# Substitutions in a nanobody modelled against a Spirochaetota 8-oxo-dGTP diphosphatase

The starting design is a 120-residue nanobody (VHH) with no reliably predicted position on its target, an 8-oxo-dGTP diphosphatase from Spirochaetota. All structures and outcomes here are computed, with no laboratory measurement behind them.

Target sequence: MSYSSSPVCRSVAGIALRKARVLVGRRKPGGALGGKWEFPGGKREPGESDEDALIREYDEEFGVAVAVGAFLGESQFVNGDKRYGLAALLVELQAEPAELREHDELRWVDAVGLVALDLAESDRALLPFVLPLLA

Starting design: QVQLVESGGGMVQPGGSLRLSCAASGFTVSNYFMSWVRRAPGKGPEWVSSISPGSGIILYADSVKGRFTISRDNAKNTLYLQMNSLKPEDTALYYCAKGPKTSKRVSSDWGQGTQVTVSS

Here is the predicted structure of the unmutated complex.
Amino acid sequence: MSYSSSPVCRSVAGIALRKARVLVGRRKPGGALGGKWEFPGGKREPGESDEDALIREYDEEFGVAVAVGAFLGESQFVNGDKRYGLAALLVELQAEPAELREHDELRWVDAVGLVALDLAESDRALLPFVLPLLA
Amino acid sequence: QVQLVESGGGMVQPGGSLRLSCAASGFTVSNYFMSWVRRAPGKGPEWVSSISPGSGIILYADSVKGRFTISRDNAKNTLYLQMNSLKPEDTALYYCAKGPKTSKRVSSDWGQGTQVTVSS
């Protein structure tokens, strides 16, 4: 078992579920990665837990409070000598999203819809942890 | 304890075929959402395919649709990936993964991987 190395940069992705559907957001147009879909989240800041980062990111992005649940898994990438990680954790929205800042669309998708989306590669790597929850 | 052992990799020319196996112990494969994931040199993991308990849901990444077939043999407690019409971009280390059974906090389990190399 070789899970000993921590990533240099850690991001968190929130997995919000409704009846076998999951929340995804499309990044606003612009730049090379505009228009890609992702599980909303962001980079963890120094001193934050994964939970703190998700609470902050959902408030900043959607103006909504979340309850953070179980850790589902993490995807790690190595590029040169640096390690990057994206952790998936369950979130429960406490209200409907009131605003969008870095996304231009939110969507609740089932398993077939999710795999068909143009997901960012780091988020697509989380599918083994998310798809079981959409069956 | 849970173990996943992948096999069946090797070197093959473009257009060739391989069948990967994932022998499981410590759990019953048919009770879990099972996946294949691959990691090409210098790249991050890429989801390839998944199969649900009871095989009611079978899903493929667009890049492998029509060429790869996921299946399992319950008597042998083994997951398979039949790979046809292989391309150089399919070169990767292939892992099988056991998905979580519930939304409760659990980690997924991975095997050690089997290497597939597609080159002329």

Residues are numbered sequentially along each chain, not by an antibody scheme. Each mutant is made from the running best and compared with it, and all substitutions are in the binder.

## CDR2 and CDR3 loop positions

The first mutant changes Gly56 to Ser in CDR2 and Arg105 to Ser in CDR3, where the uncertain starting pose leaves the original contacts unknown. It ranks better and becomes the running best. The binder now has a defined position, although neither serine touches the target consistently. Contacts do not explain the gain, and neither substitution can be credited alone.

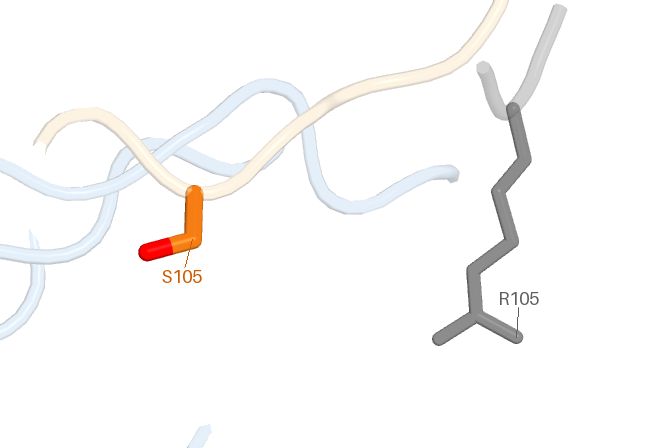
Arg105 to Ser, with the old binder overlaid on the new pose and no target residue near enough to draw; close-ups show old side chains in gray, new ones in orange and target residues in blue. Dashes in these pictures mark polar contacts in a single prediction; the description keeps to bonds found in a majority of the models.

## CDR1 and the target's C-terminal helix

Phe33 to Tyr alters a CDR1 ring that rests on Leu131 and Pro132 in the target's C-terminal helix. Predicted binding is greatly reduced, and the mutant cannot be placed with confidence. Tyrosine adds only a hydroxyl, which suggests that this nonpolar patch accommodates the added polarity or length poorly.

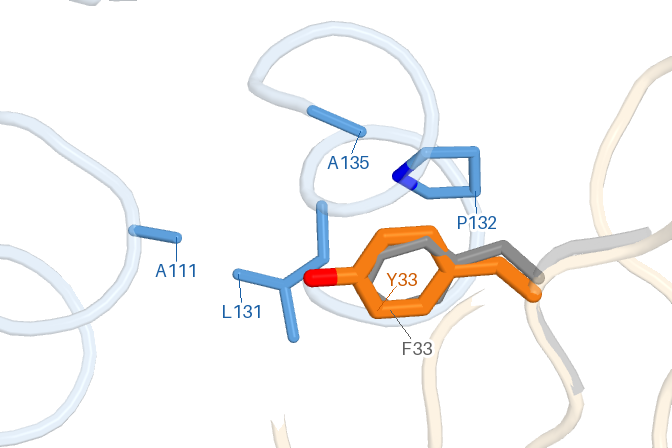
Phe33 to Tyr, beside target Ala111, Leu131, Pro132 and Ala135.

Phe33 to Trp changes the same contact and comes with Ser103 to Ala, at a CDR3 position that grazes target Phe71 and Leu72. The pair ranks far worse and has no dependable pose. The larger indole may fit badly over the helix, but the loss of the serine could also contribute.

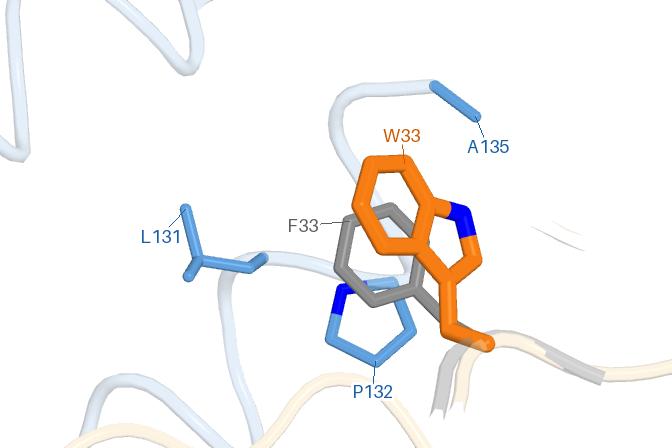
Phe33 to Trp, overlaid on the earlier pose, with target Leu131, Pro132 and Ala135.

Phe33 to Ile is paired with Lys104 to Gln in CDR3, where the lysine lightly contacts target Leu72, Gly73, Glu74 and Phe129. The modelled interaction gets much weaker, and the placement becomes uncertain. A branched side chain may not reproduce the flat ring's fit on target Leu131 and Pro132, though the two substitutions are not separated.

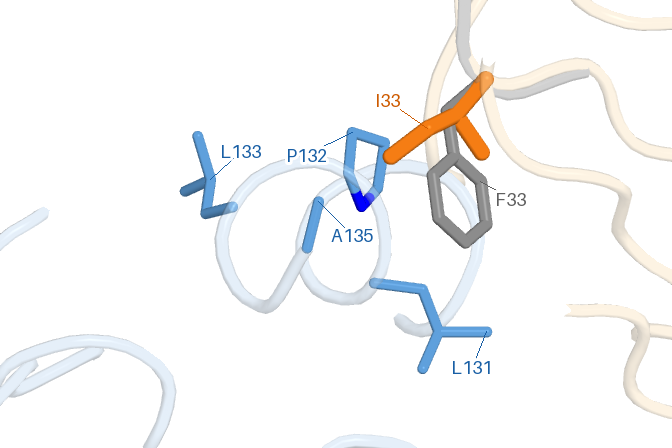
Phe33 to Ile, overlaid on the earlier pose, with target Leu131, Pro132, Leu133 and Ala135.

## The ends of CDR3

The next mutant combines Val29 to Leu in CDR1 with Pro100 to Ser in CDR3. The valine makes no consistent target contact, while the proline lies against target Phe129 and Pro132. This mutant is predicted to bind worse and lacks a reliable pose. Either the removal of the proline or a change in CDR1 shape around the larger leucine could be responsible.

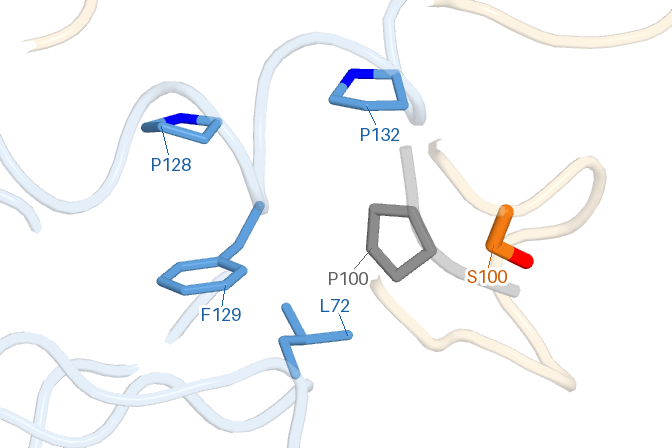
Pro100 to Ser, near target Leu72, Pro128, Phe129 and Pro132.

Ser108 to Ile replaces a small polar residue, late in CDR3, that does not steadily engage the target. Predicted binding is greatly improved, and the mutant becomes the running best. Ile108 packs against target Phe129. Its branched hydrocarbon probably covers aromatic surface that serine is too short and too polar to bury, and as a lone substitution it can take the credit.

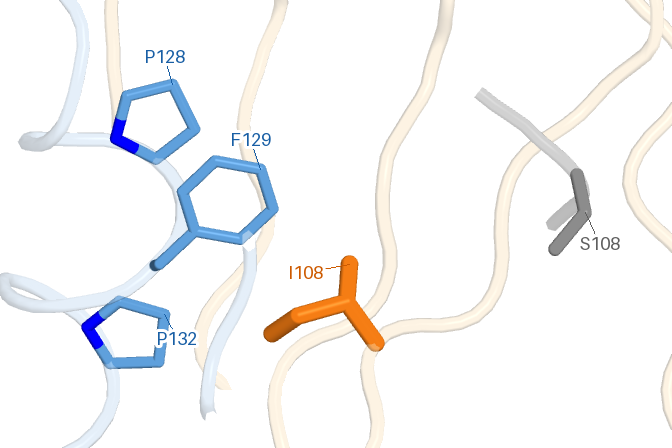
Ser108 to Ile, with the old binder overlaid on the new pose beside target Pro128, Phe129 and Pro132.

Gly99 to Trp puts a large side chain at the start of CDR3, where the glycine just reaches target Pro132. The substitution is predicted to be severely damaging, and no clear pose remains. Glycine may let the loop approach the helix closely, or allow a backbone shape that tryptophan disfavors.

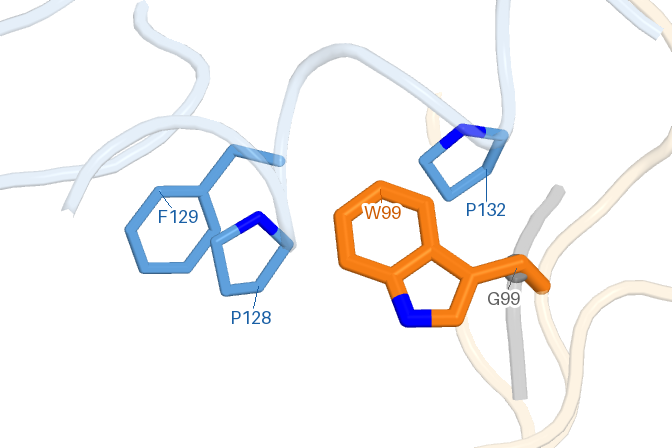
Gly99 to Trp, beside target Pro128, Phe129 and Pro132.

## CDR1 with neighboring loops

Phe33 to Trp and Gly99 to Trp are next made together. In the running best, Phe33 contacts target Leu131, Pro132 and Ala135, and Gly99 brushes Pro132. The mutant ranks far worse, with no trustworthy placement. Both positions face the same target proline, so two indoles plausibly crowd it.

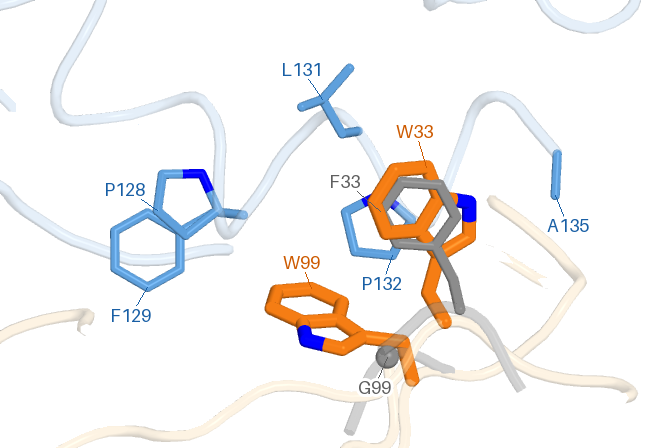
Phe33 to Trp and Gly99 to Trp, with target Pro128, Phe129, Leu131, Pro132 and Ala135.

Another mutant joins Phe33 to Trp with Ile57 to Lys, at a CDR2 position in marginal contact with target Val112. It is predicted to bind much worse, and its position is unresolved. A charge beside a nonpolar residue may be unfavorable, but every mutant with Trp33 so far fares similarly, so the lysine's share is unknown.

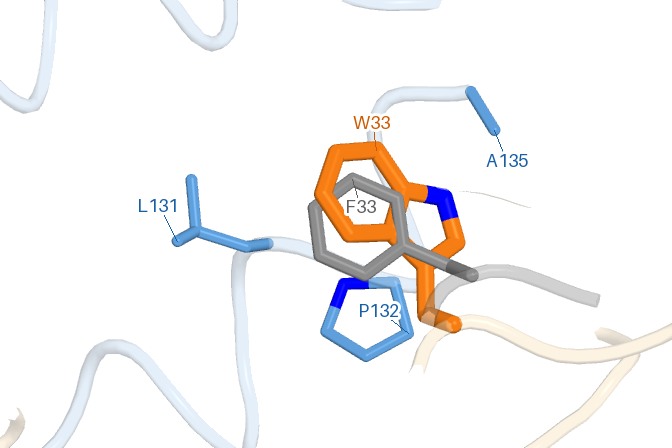
Phe33 to Trp, beside target Leu131, Pro132 and Ala135.

Phe33 to Leu and Leu59 to Phe exchange side chain types between CDR1 and CDR2. Leu59 sits against target Ala111, Val112, Val115 and Leu131, bridging two helices and sharing Leu131 with binder Phe33. The modelled interaction weakens sharply, and the pose is no longer dependable. Because the overall composition is unchanged, the result suggests that shape at one or both positions matters beyond hydrophobicity.

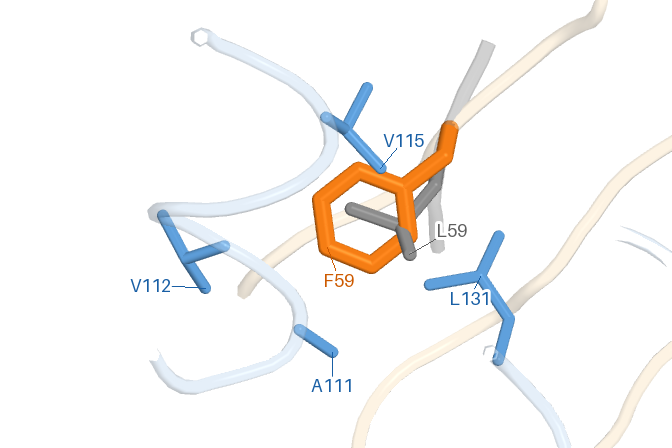
Leu59 to Phe, among target Ala111, Val112, Val115 and Leu131.

## Along CDR3

Lys104 to Gly removes a side chain that has no persistent target contact in the running best. Predicted binding is greatly reduced. The glycine makes no steady contact either, so the interface offers no direct explanation. Added flexibility in CDR3 is one possibility.

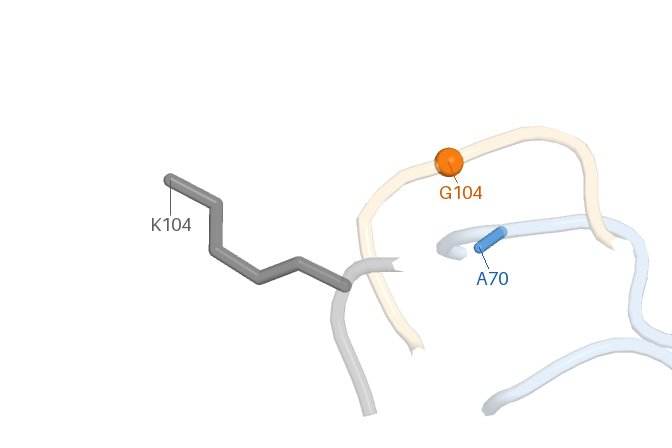
Lys104 to Gly, with the old binder overlaid on the new pose near target Ala70.

Ser56 to Ala accompanies Pro100 to Ser in the next mutant. Ser56 has no regular partner on the target, and Pro100 now rests on target Pro132. The pair is predicted to be advantageous and is carried forward in the running best.

Neither new residue holds a target contact, but binder Lys101 gains packing against target Leu133, and binder Val106 against Phe129 and Pro132. Releasing the proline's backbone constraint may let CDR3 settle differently, although Ala56 could contribute. The earlier Ser100 mutant, which ranks worse, carries Leu29 and lacks Ala56 and Ile108, so any benefit appears to depend on context.

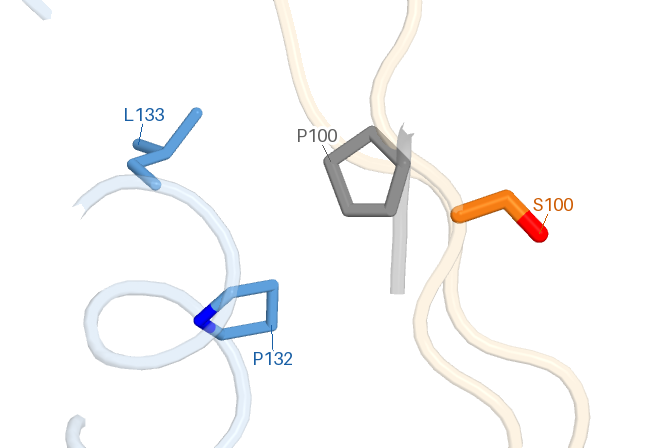
Pro100 to Ser, near target Pro132 and Leu133.

Ser50 to Ala in CDR2 is combined with Val106 to Phe in CDR3. The serine skims target Leu131, and the valine nestles among target Leu72, Phe129 and Pro132. The mutant ranks far worse. Phe106 keeps the valine's partners and adds Leu133, but Ala50 has no steady contact and binder Leu59 loses its packing on target Leu131. Either substitution might disturb the CDR2 side, at a cost that the added contact does not repay.

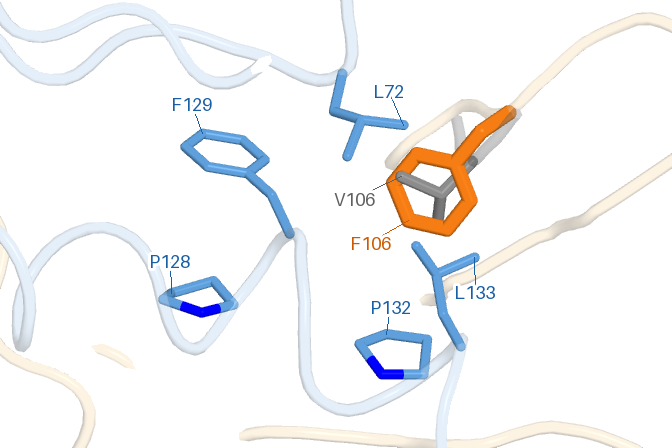
Val106 to Phe, among target Leu72, Pro128, Phe129, Pro132 and Leu133.

Gly99 to Trp is now made alone in the loop containing Ser100, where the glycine still lightly touches target Pro132. The mutant is predicted to bind much worse. Trp99 packs against target Phe129 and Pro132, and the binder shifts, bringing its Pro53 onto target Ala135 and its Ile57 onto Ala111 and Val115. In the binder's framework, Val37 loses target Pro128, and Trp47 loses Val115 and Leu127. The indole seems to gain room by displacing framework packing that is worth more than the new contacts.

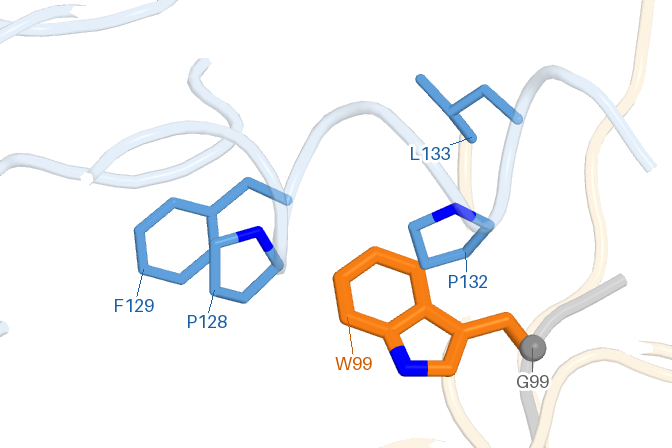
Gly99 to Trp, with the old binder overlaid on the new pose beside target Pro128, Phe129, Pro132 and Leu133.

Gly99 to Ser makes a smaller change beside target Pro132 and comes with Ile108 to Ser, which reverts the residue lying on target Phe129. Predicted binding falls steeply, and no pose can be assigned with confidence. Given its earlier effect, loss of the isoleucine is a likely cause, which leaves open whether Ser99 alone would be tolerated.

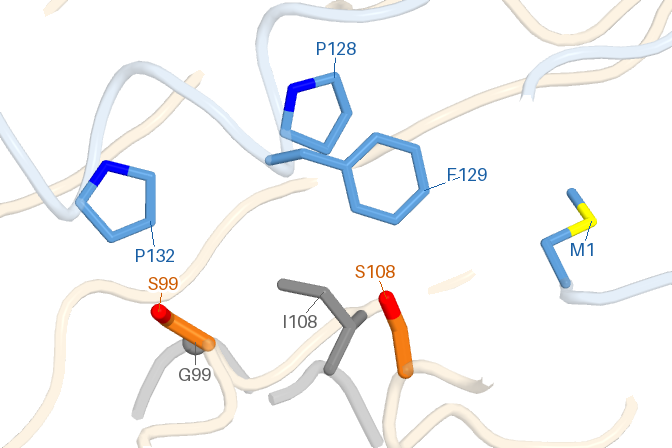
Gly99 to Ser and Ile108 to Ser, overlaid on the earlier pose, with target Met1, Pro128, Phe129 and Pro132.

## Nonpolar contacts across the two helices

Phe33 to Ile is paired with Leu59 to Tyr. Phe33 covers target Leu131, Pro132 and Ala135, while Leu59 meets target Val112, Val115 and Leu131. The modelled interaction gets far weaker, and the binder moves. Ile33 now contacts target Leu133, Leu134 and Ala135, and Tyr59 contacts Ala111, Val112 and Ala135.

In CDR3, Lys101 trades its packing on target Leu133 for hydrogen bonds to the backbones of Lys19 and Leu133, and Val106 leaves target Phe129 and Pro132 while gaining Leu90. The new bonds apparently cannot make up for the lost packing around target Phe129, Leu131 and Pro132.

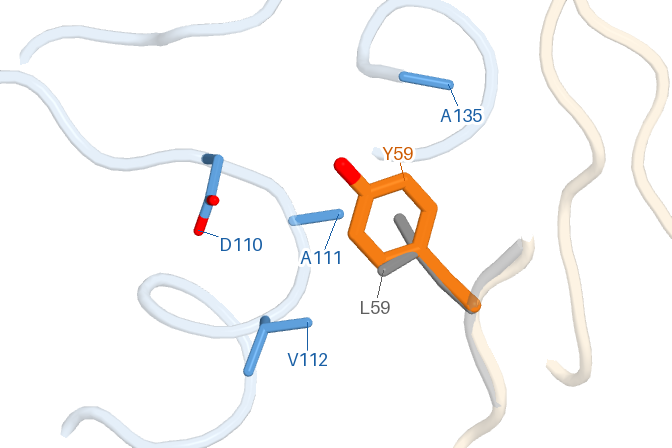
Leu59 to Tyr, with the old binder overlaid on the new pose beside target Asp110, Ala111, Val112 and Ala135.

Phe33 to Trp and Ile108 to Trp enlarge both the ring over target Leu131, Pro132 and Ala135 and the side chain on Phe129. The combination is predicted to be highly damaging, leaving the placement uncertain. Excess bulk is a plausible cause, but Trp108 cannot be judged apart from Trp33.

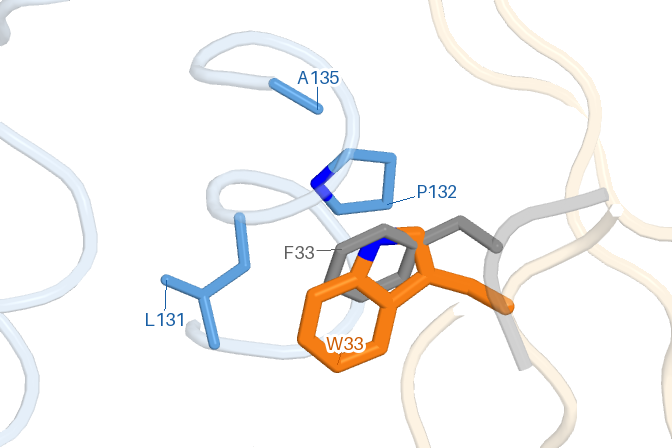
Phe33 to Trp, shown with target Leu131, Pro132 and Ala135.

Ile57 to Trp and Leu59 to Tyr place two aromatic residues in CDR2. Ile57 only grazes target Ala135, whereas Leu59 packs against target Val112, Val115 and Leu131. The mutant ranks far worse. Trp57 finds no steady partner, and Tyr59 contacts target Ala111, Val112 and Val115 but not Leu131. Binder Trp47 gains target Arg124, while binder Phe33 and Val37 lose Ala135 and Pro128, respectively. In both Tyr59 mutants this position loses Leu131, suggesting that leucine bridges the helices better.

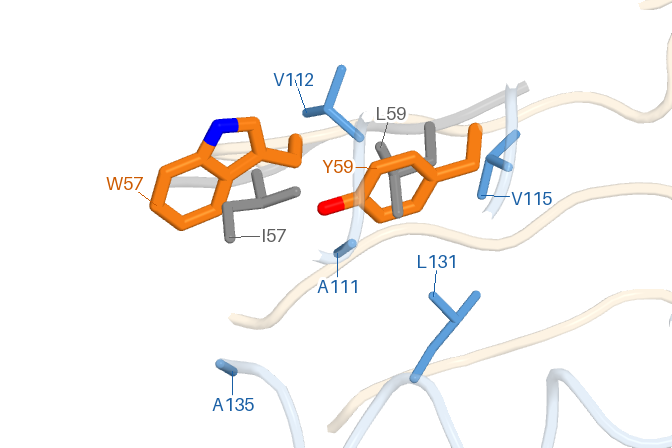
Leu59 to Tyr and Ile57 to Trp, with target Ala111, Val112, Val115, Leu131 and Ala135.

## The whole interface

The best design overall is the mutant that introduces Ala56 and Ser100. It differs from the start by Gly56 to Ala, Pro100 to Ser, Arg105 to Ser and Ser108 to Ile. It ranks far better than the starting design, and its interface is predicted with confidence.

Final design: QVQLVESGGGMVQPGGSLRLSCAASGFTVSNYFMSWVRRAPGKGPEWVSSISPGSAIILYADSVKGRFTISRDNAKNTLYLQMNSLKPEDTALYYCAKGSKTSKSVSIDWGQGTQVTVSS

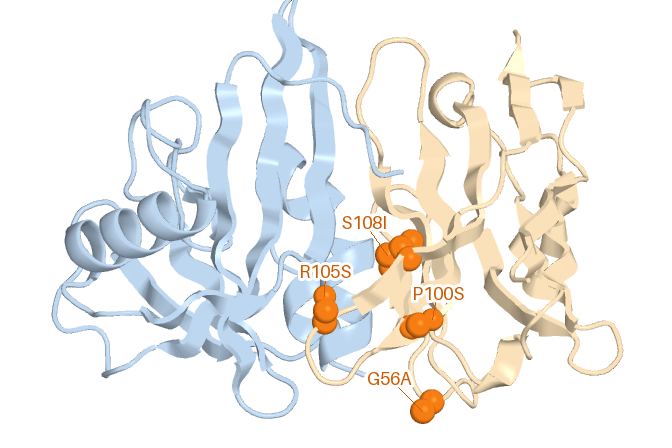
The final complex, with the target in pale blue, the binder in pale orange and the side chains that differ from the start as orange spheres.

The predictions favor a closely fitted nonpolar surface over the target's C-terminal helix, from Leu127 to Leu133, and over neighboring Val112 and Val115. Binder Phe33 supplies a plain aromatic ring for target Leu131, Pro132 and Ala135, and Leu59 supplies an aliphatic bridge between the helices. The framework also carries the interface, with Val37 on target Pro128 and Trp47 across Val115, Leu127, Pro128 and Leu131, although neither is varied here.

In CDR3, the predictions favor branched hydrophobic side chains around target Phe129. Ile108 is the clearest single gain, and Val106 also reaches target Leu72 and Pro132, while Lys101 lies against Leu133. The preferred loop keeps glycine at 99 and lysine at 104, even though neither provides a main contact.

The changes to avoid on direct predicted evidence are tyrosine at 33, tryptophan at 99 and glycine at 104. Other replacements of Phe33, and aromatic residues at 57, 59, 106 or 108, also rank poorly, but are seen only in pairs. Overall, the predictions favor adding modest nonpolar bulk where it leaves the existing loop and framework packing in place.